# Designing a nanobody against a bacterial NUDIX hydrolase

The surface that this nanobody covers on its target, a bacterial NUDIX hydrolase, is formed mostly by loops from three separate stretches of chain. It mixes aromatic rings and prolines with polar side chains and exposed backbone. All structures and outcomes described here are computed predictions, plausible but untested by experiment.

Target sequence: MHAQPKLTVDAVVFDGEDRLLLIKRKSAPFKGYYALPGGFVEVGETVEQAACRELMEETGVTAKKPQLVGIYSAPGRDPRGHVVSIAFLMELTKATAKAGDDAAAAEFVTDWRSKQLAFDHNKIVSDAVALRRERRK

Starting nanobody: EVKLVESGGGLVQPGGSLRLSCAASGSTLRIKYGGWYRQTPGKQRDLVADISIDGSTDYGDSVKGRFTISRDNTKNTVYLQMNSLKPEDTAVYYCYGLLNMGPIYWGQGTQVTVSS

Modelled complex:
Amino acid sequence: MHAQPKLTVDAVVFDGEDRLLLIKRKSAPFKGYYALPGGFVEVGETVEQAACRELMEETGVTAKKPQLVGIYSAPGRDPRGHVVSIAFLMELTKATAKAGDDAAAAEFVTDWRSKQLAFDHNKIVSDAVALRRERRK
Amino acid sequence: EVKLVESGGGLVQPGGSLRLSCAASGSTLRIKYGGWYRQTPGKQRDLVADISIDGSTDYGDSVKGRFTISRDNTKNTVYLQMNSLKPEDTAVYYCYGLLNMGPIYWGQGTQVTVSS
Repeated sequence: MHAQPKLTVDAVVFDGEDRLLLIKRKSAPFKGYYALPGGFVEVGETVEQAACRELMEETGVTAKKPQLVGIYSAPGRDPRGHVVSIAFLMELTKATAKAGDDAAAAEFVTDWRSKQLAFDHNKIVSDAVALRRERRK
Repeated sequence: EVKLVESGGGLVQPGGSLRLSCAASGSTLRIKYGGWYRQTPGKQRDLVADISIDGSTDYGDSVKGRFTISRDNTKNTVYLQMNSLKPEDTAVYYCYGLLNMGPIYWGQGTQVTVSS
């Protein structure tokens, strides 16, 4: 028996006005900071299913066509422990956002480029923006 | 290169005090959010304390009332005052910091041992 990294997902969702869907964290670490919607992958689901599920649970938003942004696996990226995240860029299908039980707020944020996000989420968003630009060509 | 530099650990008797510090060096980047987690042998690491740039703090339940986190933005340094230390506080204390738009940076860890 040996310790294992935990597996999570994060969702990057833009609306039609170039706003980024973010939540505000209710708990340490990074209490009160904006973060991407996301959470742990559960036994019996794919990482894509986890991303859609966590998005709905945390924000009430639905999205489709998860596209891999990257795998974020630095051992220190989460101060709580060794956590790997698989991040997806997803297409919005339902625009009404509201916070779930684990988030202080959920909203589409206009000035997301200037926001310090929790964890390494600024890097995730930067990578997602680069992927998004390539798709528009 | 950006580093977090830790100091202040050591051996102390129960009831004693220590003050840890954690400073960013090698950059003008400000610590936006910082704090300590501690690793106790055989256990999951746990939150000790953290502090945001606006001075908001959070504490682990086992240290509330005994530990105080603070910051000095002119020195780009975060401090942990640990009072009324108990044997159960024995751990490696890791400072961490979220700098402007960057990843989390970690210190090397500092041993705190509370023992007769």

Residues are numbered sequentially along each chain, not by an antibody scheme. Mutations are always in the binder, and each round builds on the best design so far, called the current lead.

## Round 1: Tyr33 to Trp, Leu98 to Ser

Binder Tyr33, in CDR1, lies against target Pro29, Phe30 and Tyr33 and hydrogen bonds to the Phe30 backbone. Binder Leu98, in CDR3, touches target Phe30 and Gln116. With Trp and Ser in their places, the design is predicted to bind much more weakly.

The variant cannot be placed reliably on the target. A larger ring and a lost hydrophobic side chain could each disturb the fit around target Phe30.

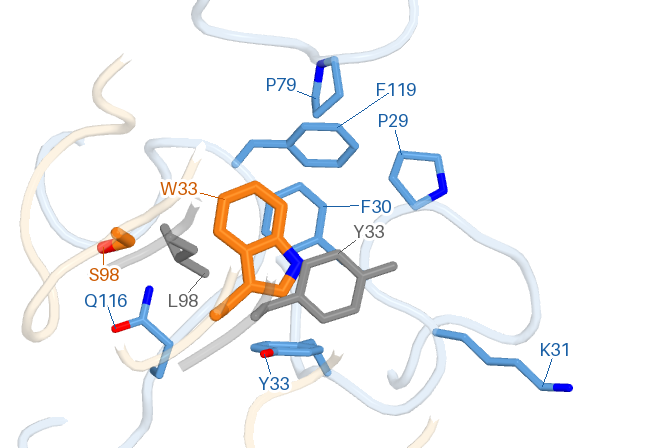
Tyr33 to Trp and Leu98 to Ser, with old side chains in gray, new ones in orange, and target residues including Phe30, Tyr33 and Gln116 in blue. Throughout, dashed lines are the polar contacts of just the one model drawn; the text counts only contacts that most of the models share.

## Round 2: Arg30 to Leu, Tyr96 to Ala

Binder Arg30, in CDR1, has no lasting contact with the target, while Tyr96, at the base of CDR3, rests on target Pro79. The pair of mutations is computed to be favorable and gives a new lead.

Neither new residue engages the target. Binder Tyr33 also loses its hydrogen bond to the target Phe30 backbone, and binder Met101 its packing against target Gln116. The contacts do not explain the gain.

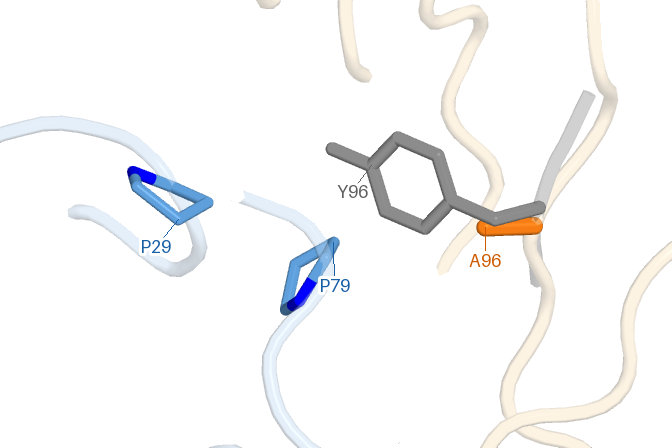
Tyr96 to Ala beside target Pro29 and Pro79.

## Round 3: Tyr33 to Phe, Asp58 to Gln

In the current lead, binder Tyr33 meets target Phe30 and Tyr33, and Asp58 in CDR2 touches target Ala28. The calculation disfavors this pair.

Both replacements keep the same partners. The missing hydroxyl or the missing negative charge may matter, but their effects cannot be separated.

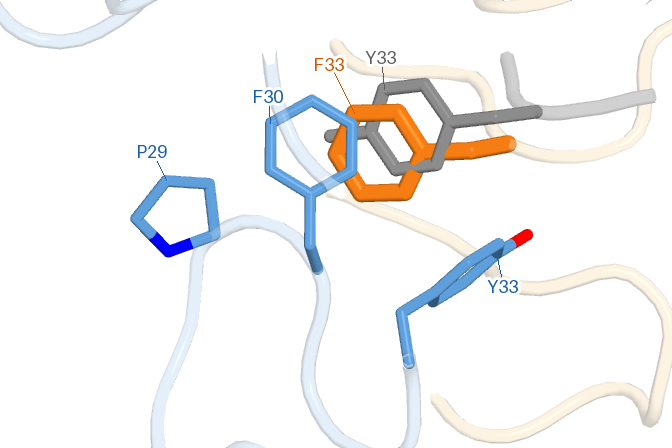
Tyr33 to Phe with target Pro29, Phe30 and Tyr33.

## Round 4: Tyr33 to Glu

This mutation puts a carboxylate where the binder's ring meets target Phe30 and Tyr33. The variant is predicted to bind more weakly.

Glu still reaches both rings, and new contacts form from binder Asp50 to target Ala28 and from binder Leu98 to target Tyr33. A flexible, charged side chain is probably a poorer partner than tyrosine for this aromatic patch.

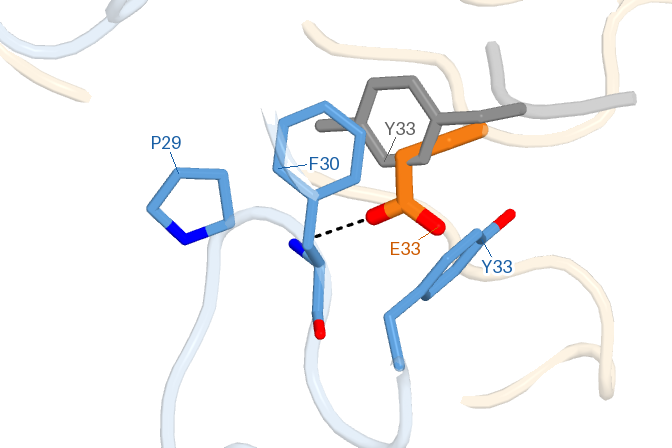
Tyr33 to Glu with target Pro29, Phe30 and Tyr33.

## Round 5: Asp54 to Gly

Asp54, in CDR2, has no regular partner on the target. Its replacement by Gly is favored by the calculation and is carried forward.

Gly54 has no partner either, but binder Asp50 gains a hydrogen bond to the target Phe30 backbone, and binder Met101 again lies against target Gln116. Glycine allows backbone angles that other residues resist, so it may help indirectly by letting CDR2 settle.

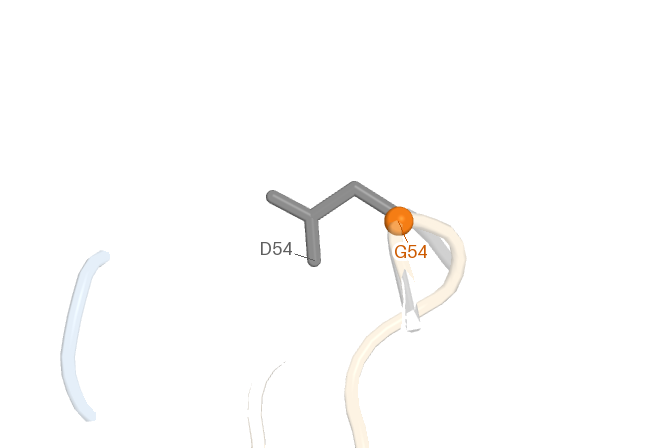
Asp54 to Gly, with no target residue near enough to be drawn.

## Round 6: Leu99 to Ile, Gly102 to Phe

In CDR3, Leu99 only grazes target Gln116, and Gly102 just reaches target Phe119. The double mutant is predicted to bind more tightly and becomes the current lead.

Binder Phe102 lies against Asn122 and Lys123 on a target helix, while Ile99 makes no persistent contact. Binder Lys32 also gains contact with target Gln116, and binder Leu47 with target Ala28. The surface covered by the new ring is a plausible cause, although neither mutation is tested alone.

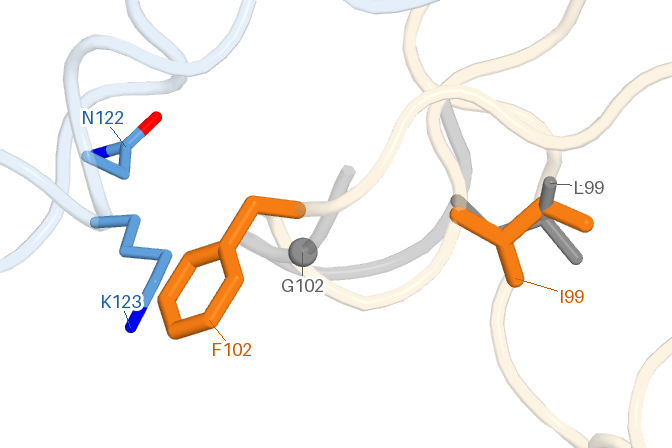
Gly102 to Phe and Leu99 to Ile with target Asn122 and Lys123.

## Round 7: Lys32 to His, Ala96 to Tyr, Asn100 to Asp, Pro103 to Ala

Lys32, in CDR1, touches target Gln116 and hydrogen bonds through its backbone to target Tyr33. The other three residues, all in CDR3, lack stable contacts. The set is computed to be favorable, and all four mutations are kept.

His32 retains the lysine's interactions and adds packing and a side-chain hydrogen bond with target Tyr33. The restored Tyr96 touches target Phe30 and Pro79 and hydrogen bonds to the target Arg77 backbone. Binder Ile104 shifts from target Pro79 to Arg77 and Asp120, while binder Leu47 and Phe102 release target Ala28 and Lys123, respectively.

Both new rings combine packing with a hydrogen bond, which may explain the gain. Since Tyr96 is removed in one favored variant and restored in another, its own contribution remains uncertain.

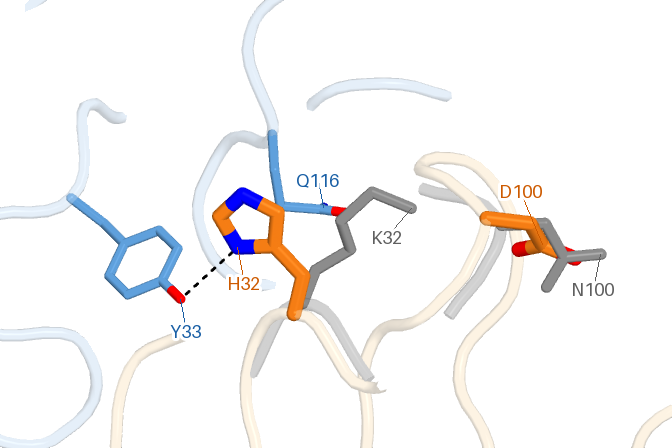
Lys32 to His and Asn100 to Asp with target Tyr33 and Gln116.

## Round 8: His32 to Thr, Asp58 to Ala, Tyr96 to Gln, Phe102 to Gln

Binder His32 engages target Tyr33 and Gln116, and Asp58 touches target Ala28. Binder Tyr96 spans target Phe30, Arg77 and Pro79, and Phe102 rests on target Asn122. The combination is computed to be unfavorable.

Thr32 gains a hydrogen bond to target Gln116 but holds target Tyr33 only through its backbone. Gln96 keeps only target Pro79, Ala58 scarcely meets target Ala28, and Gln102 reaches target Asn122 and Lys123. The lost ring contacts at positions 32 and 96 may outweigh the additions.

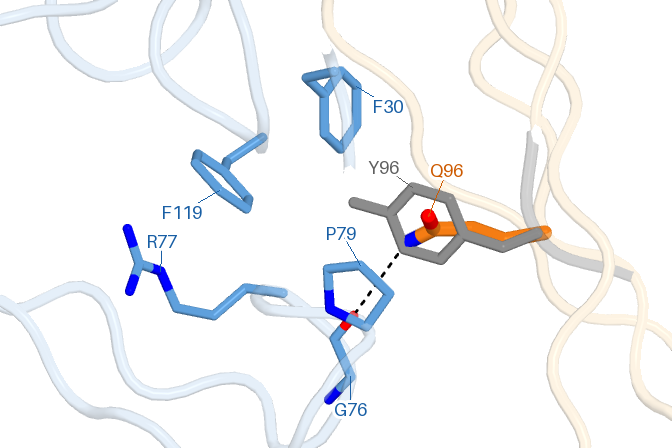
Tyr96 to Gln among target residues including Phe30, Arg77 and Pro79.

## Round 9: Tyr33 to Gln, Asp58 to Asn, Tyr96 to Leu, Phe102 to Leu

The two binder tyrosines share target Phe30 as a partner, while Asp58 and Phe102 touch target Ala28 and Asn122. Much weaker binding is predicted for this variant.

Gln33 and Leu96 keep their packing partners, but leucine cannot hydrogen bond to target Arg77. Asn58 and Leu102 make only glancing contacts. Binder Arg45, in the framework, also loses its hydrogen bonds to the backbone of target Asp78 and Pro79. Removing three rings while loosening the hold on this loop likely adds up to the large loss.

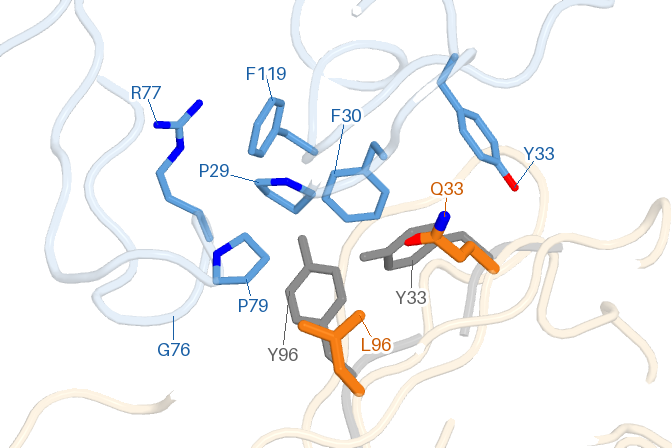
Tyr96 to Leu and Tyr33 to Gln with target residues including Phe30, Tyr33, Arg77 and Pro79.

## Round 10: Asp58 to Glu, Leu98 to Ile, Asp100 to Tyr, Phe102 to Leu

Binder Asp58 touches target Ala28, and Leu98 meets target Phe30 and Gln116. Binder Asp100 brushes that same glutamine, and Phe102 rests on target Asn122. Predicted binding is about the same, so the current lead stays.

Glu58 forms a salt bridge with target Lys31, and Tyr100 hydrogen bonds to the target Ser114 backbone. Ile98 sits against target Phe30 and Phe119, while Leu102 loses touch with the target. Gains and losses may cancel, or the new polar bonds may add little in competition with water.

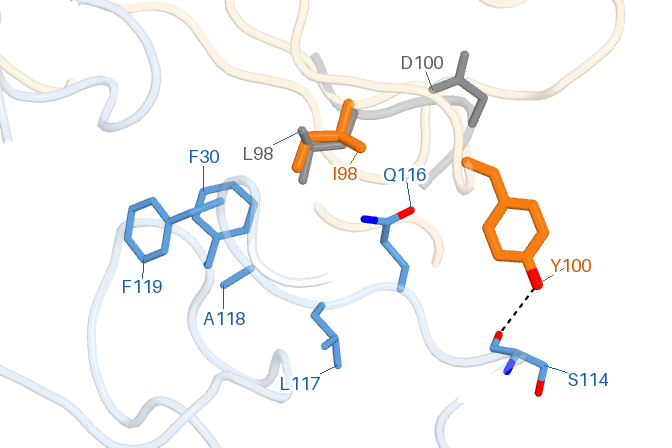
Leu98 to Ile and Asp100 to Tyr with target residues including Phe30, Ser114, Gln116 and Phe119.

## Round 11: Ser52 to Thr, Leu98 to Gly

Ser52, in CDR2, sits against target Tyr33, and binder Leu98 bridges target Phe30 and Gln116. This pair is strongly disfavored by the calculation.

Thr52 keeps its partner, but Gly98 has none. Binder His32 no longer lies against target Tyr33, and binder Asp50 loses its bond to target Phe30. A gap left by the leucine is a likely cause, consistent with round 1, though the threonine's extra methyl may contribute.

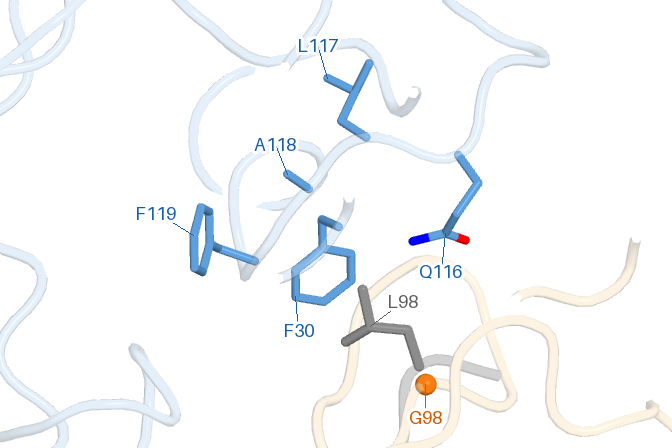
Leu98 to Gly with target residues including Phe30, Gln116 and Phe119.

## Round 12: Ser52 to Ala, Tyr96 to Arg

Binder Ser52 touches target Tyr33, and binder Tyr96 links target Phe30, Pro79 and the Arg77 backbone. The variant is predicted to bind far more weakly.

No dependable model of the complex emerges. A positive charge may be poorly accommodated among nonpolar rings and near target Arg77, but loss of the serine hydroxyl could also matter.

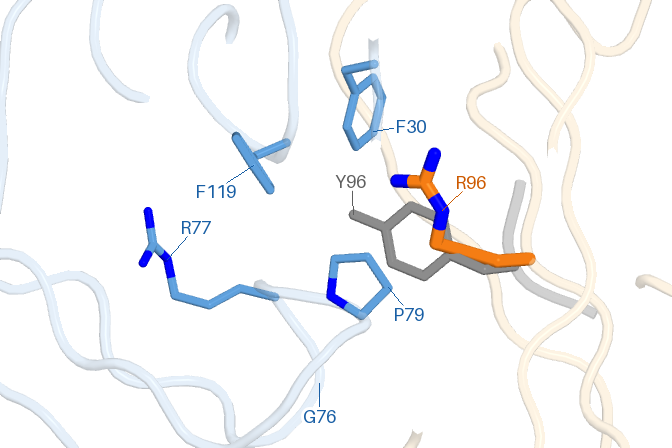
Tyr96 to Arg, overlaid on the current lead's pose, with target residues including Phe30, Arg77 and Pro79.

## Round 13: Ile104 to Tyr

Ile104, in CDR3, contacts target Arg77 and Asp120. Tyrosine here is computed to be roughly neutral and is not carried forward.

The ring keeps target Arg77 and trades Asp120 for Gly76. The position appears to accept either bulky side chain.

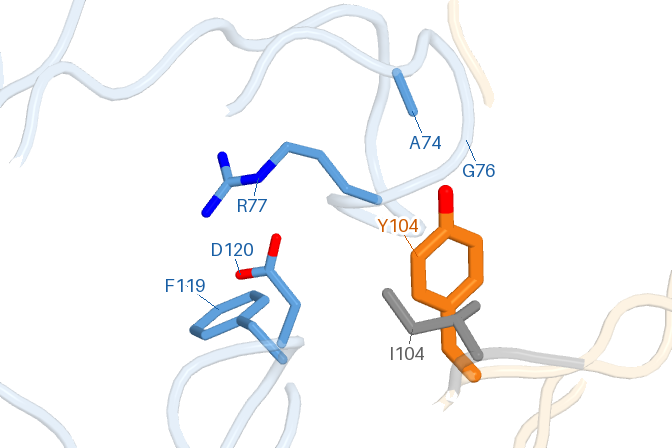
Ile104 to Tyr with target residues including Gly76, Arg77 and Asp120.

## Round 14: Met101 to His

Met101, in CDR3, touches target Asn122 and hydrogen bonds through its backbone to target Gln116. The mutation is computed to be unfavorable.

His101 keeps the contact but loses the hydrogen bond. Binder Asp50 also loses its bond to target Phe30, although binder Phe102 gains target Lys123 and Ser126. Flexible methionine may let the backbone approach the target in a way that the stiffer ring does not.

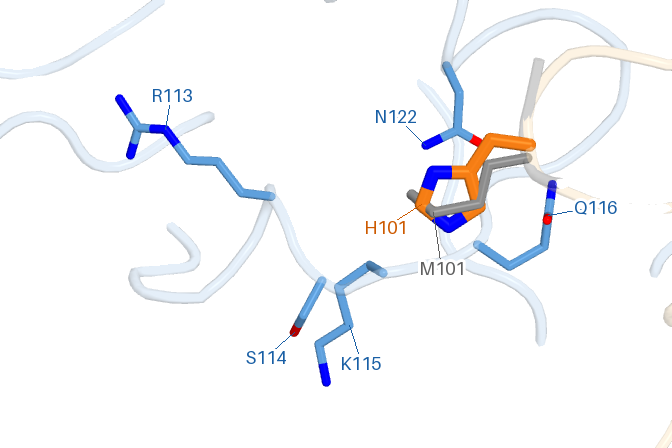
Met101 to His with target residues including Lys115, Gln116 and Asn122.

## Round 15: Asp50 to His, Asp58 to Lys

In CDR2, Asp50 hydrogen bonds to the target Phe30 backbone and Asp58 touches target Ala28. The calculation strongly disfavors these replacements.

The variant's position on the target is uncertain, so new contacts cannot be assigned. Removing two acids and adding a lysine near target Lys31 may cause repulsion, and histidine may fail to keep the backbone bond.

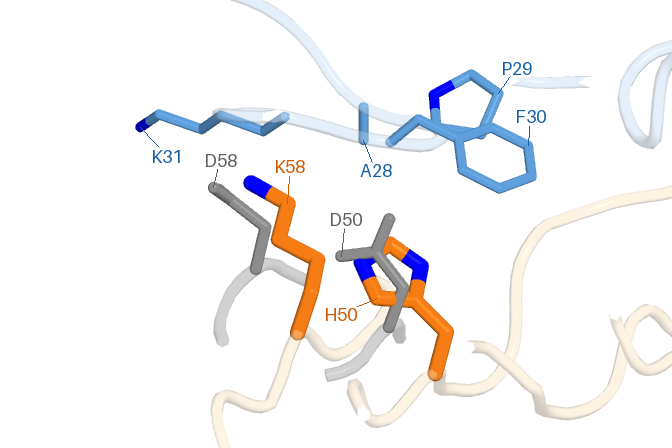
Asp50 to His and Asp58 to Lys with target Ala28, Pro29, Phe30 and Lys31.

## Round 16: Ser52 to Leu, Tyr96 to Trp, Leu98 to Trp, Ile104 to Thr

Binder Ser52 touches target Tyr33, binder Tyr96 and Leu98 both meet target Phe30, and binder Ile104 contacts target Arg77 and Asp120. The set is computed to be highly unfavorable.

The model finds no convincing bound arrangement. Enlarging three side chains that already touch the target probably overcrowds the interface.

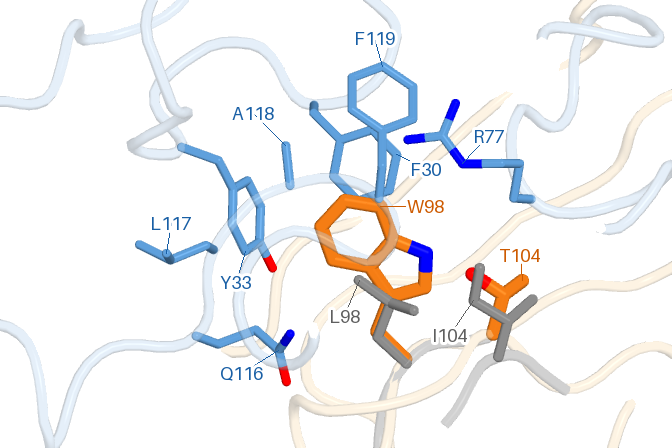
Leu98 to Trp and Ile104 to Thr, overlaid on the current lead's pose, with target residues including Phe30, Arg77 and Gln116.

## Round 17: Ser52 to Arg, Phe102 to Pro

Binder Ser52 and Phe102 rest on target Tyr33 and Asn122, respectively. With Arg and Pro, the design is predicted to bind much more weakly.

Arg52 reaches target Lys31 and Tyr33, and Pro102 meets target Asn122 and Lys123. However, binder Asp50 loses its bond to target Phe30, and binder Arg45 leaves target Arg80. A long cation beside a target lysine may unsettle CDR2, and proline may strain CDR3.

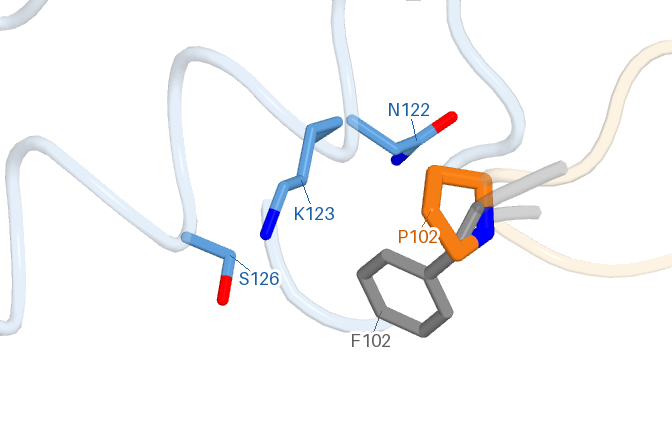
Phe102 to Pro with target Asn122, Lys123 and Ser126.

## The resulting design

The best design is the lead from round 7, which is predicted to bind far more tightly than the start and has a confidently modelled interface. It carries Arg30 to Leu, Lys32 to His, Asp54 to Gly, Leu99 to Ile, Asn100 to Asp, Gly102 to Phe and Pro103 to Ala.

Final nanobody: EVKLVESGGGLVQPGGSLRLSCAASGSTLLIHYGGWYRQTPGKQRDLVADISIGGSTDYGDSVKGRFTISRDNTKNTVYLQMNSLKPEDTAVYYCYGLIDMFAIYWGQGTQVTVSS

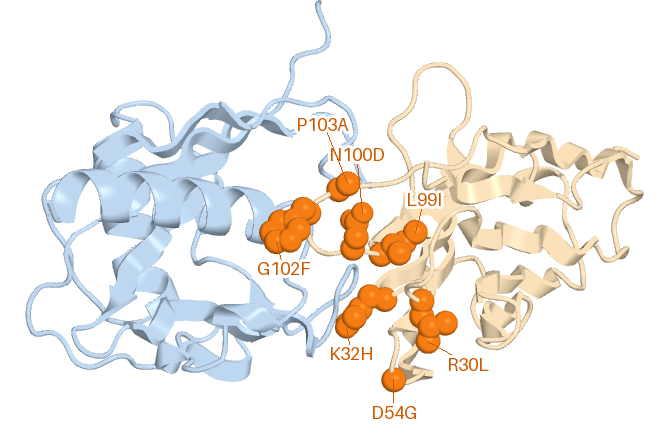
The whole final complex, with the target in pale blue, the binder in pale orange, and side chains that differ from the start as orange spheres.

## What this target wants from a binder

The predictions favor a close fit around target Phe30 and Tyr33. On the binder, that means rings able to hydrogen bond at positions 32 and 33, a small serine at 52, a medium aliphatic side chain at 98, and Asp50 bonded to the target backbone. The target loop from Gly76 to Arg80 is held by binder Tyr96 and the framework residues Tyr37, Arg45 and Trp106, through packing around the target's proline and hydrogen bonds to its backbone.

Near target Gln116 and Asn122, the favored binder has methionine at 101 and phenylalanine at 102. Glycine at binder position 54 is favored without touching the target, and position 104 accepts Ile or Tyr.

The calculation disfavors Glu at binder position 33 and His at 101, each tested alone. Combined mutations suggest, less certainly, avoiding very small or very large residues at 98, bulk at 52, and positive charge at 52, 58 or 96. Added contacts do not by themselves improve predicted binding, so the predictions favor extending the interface only while the aromatic packing and backbone hydrogen bonds stay largely intact.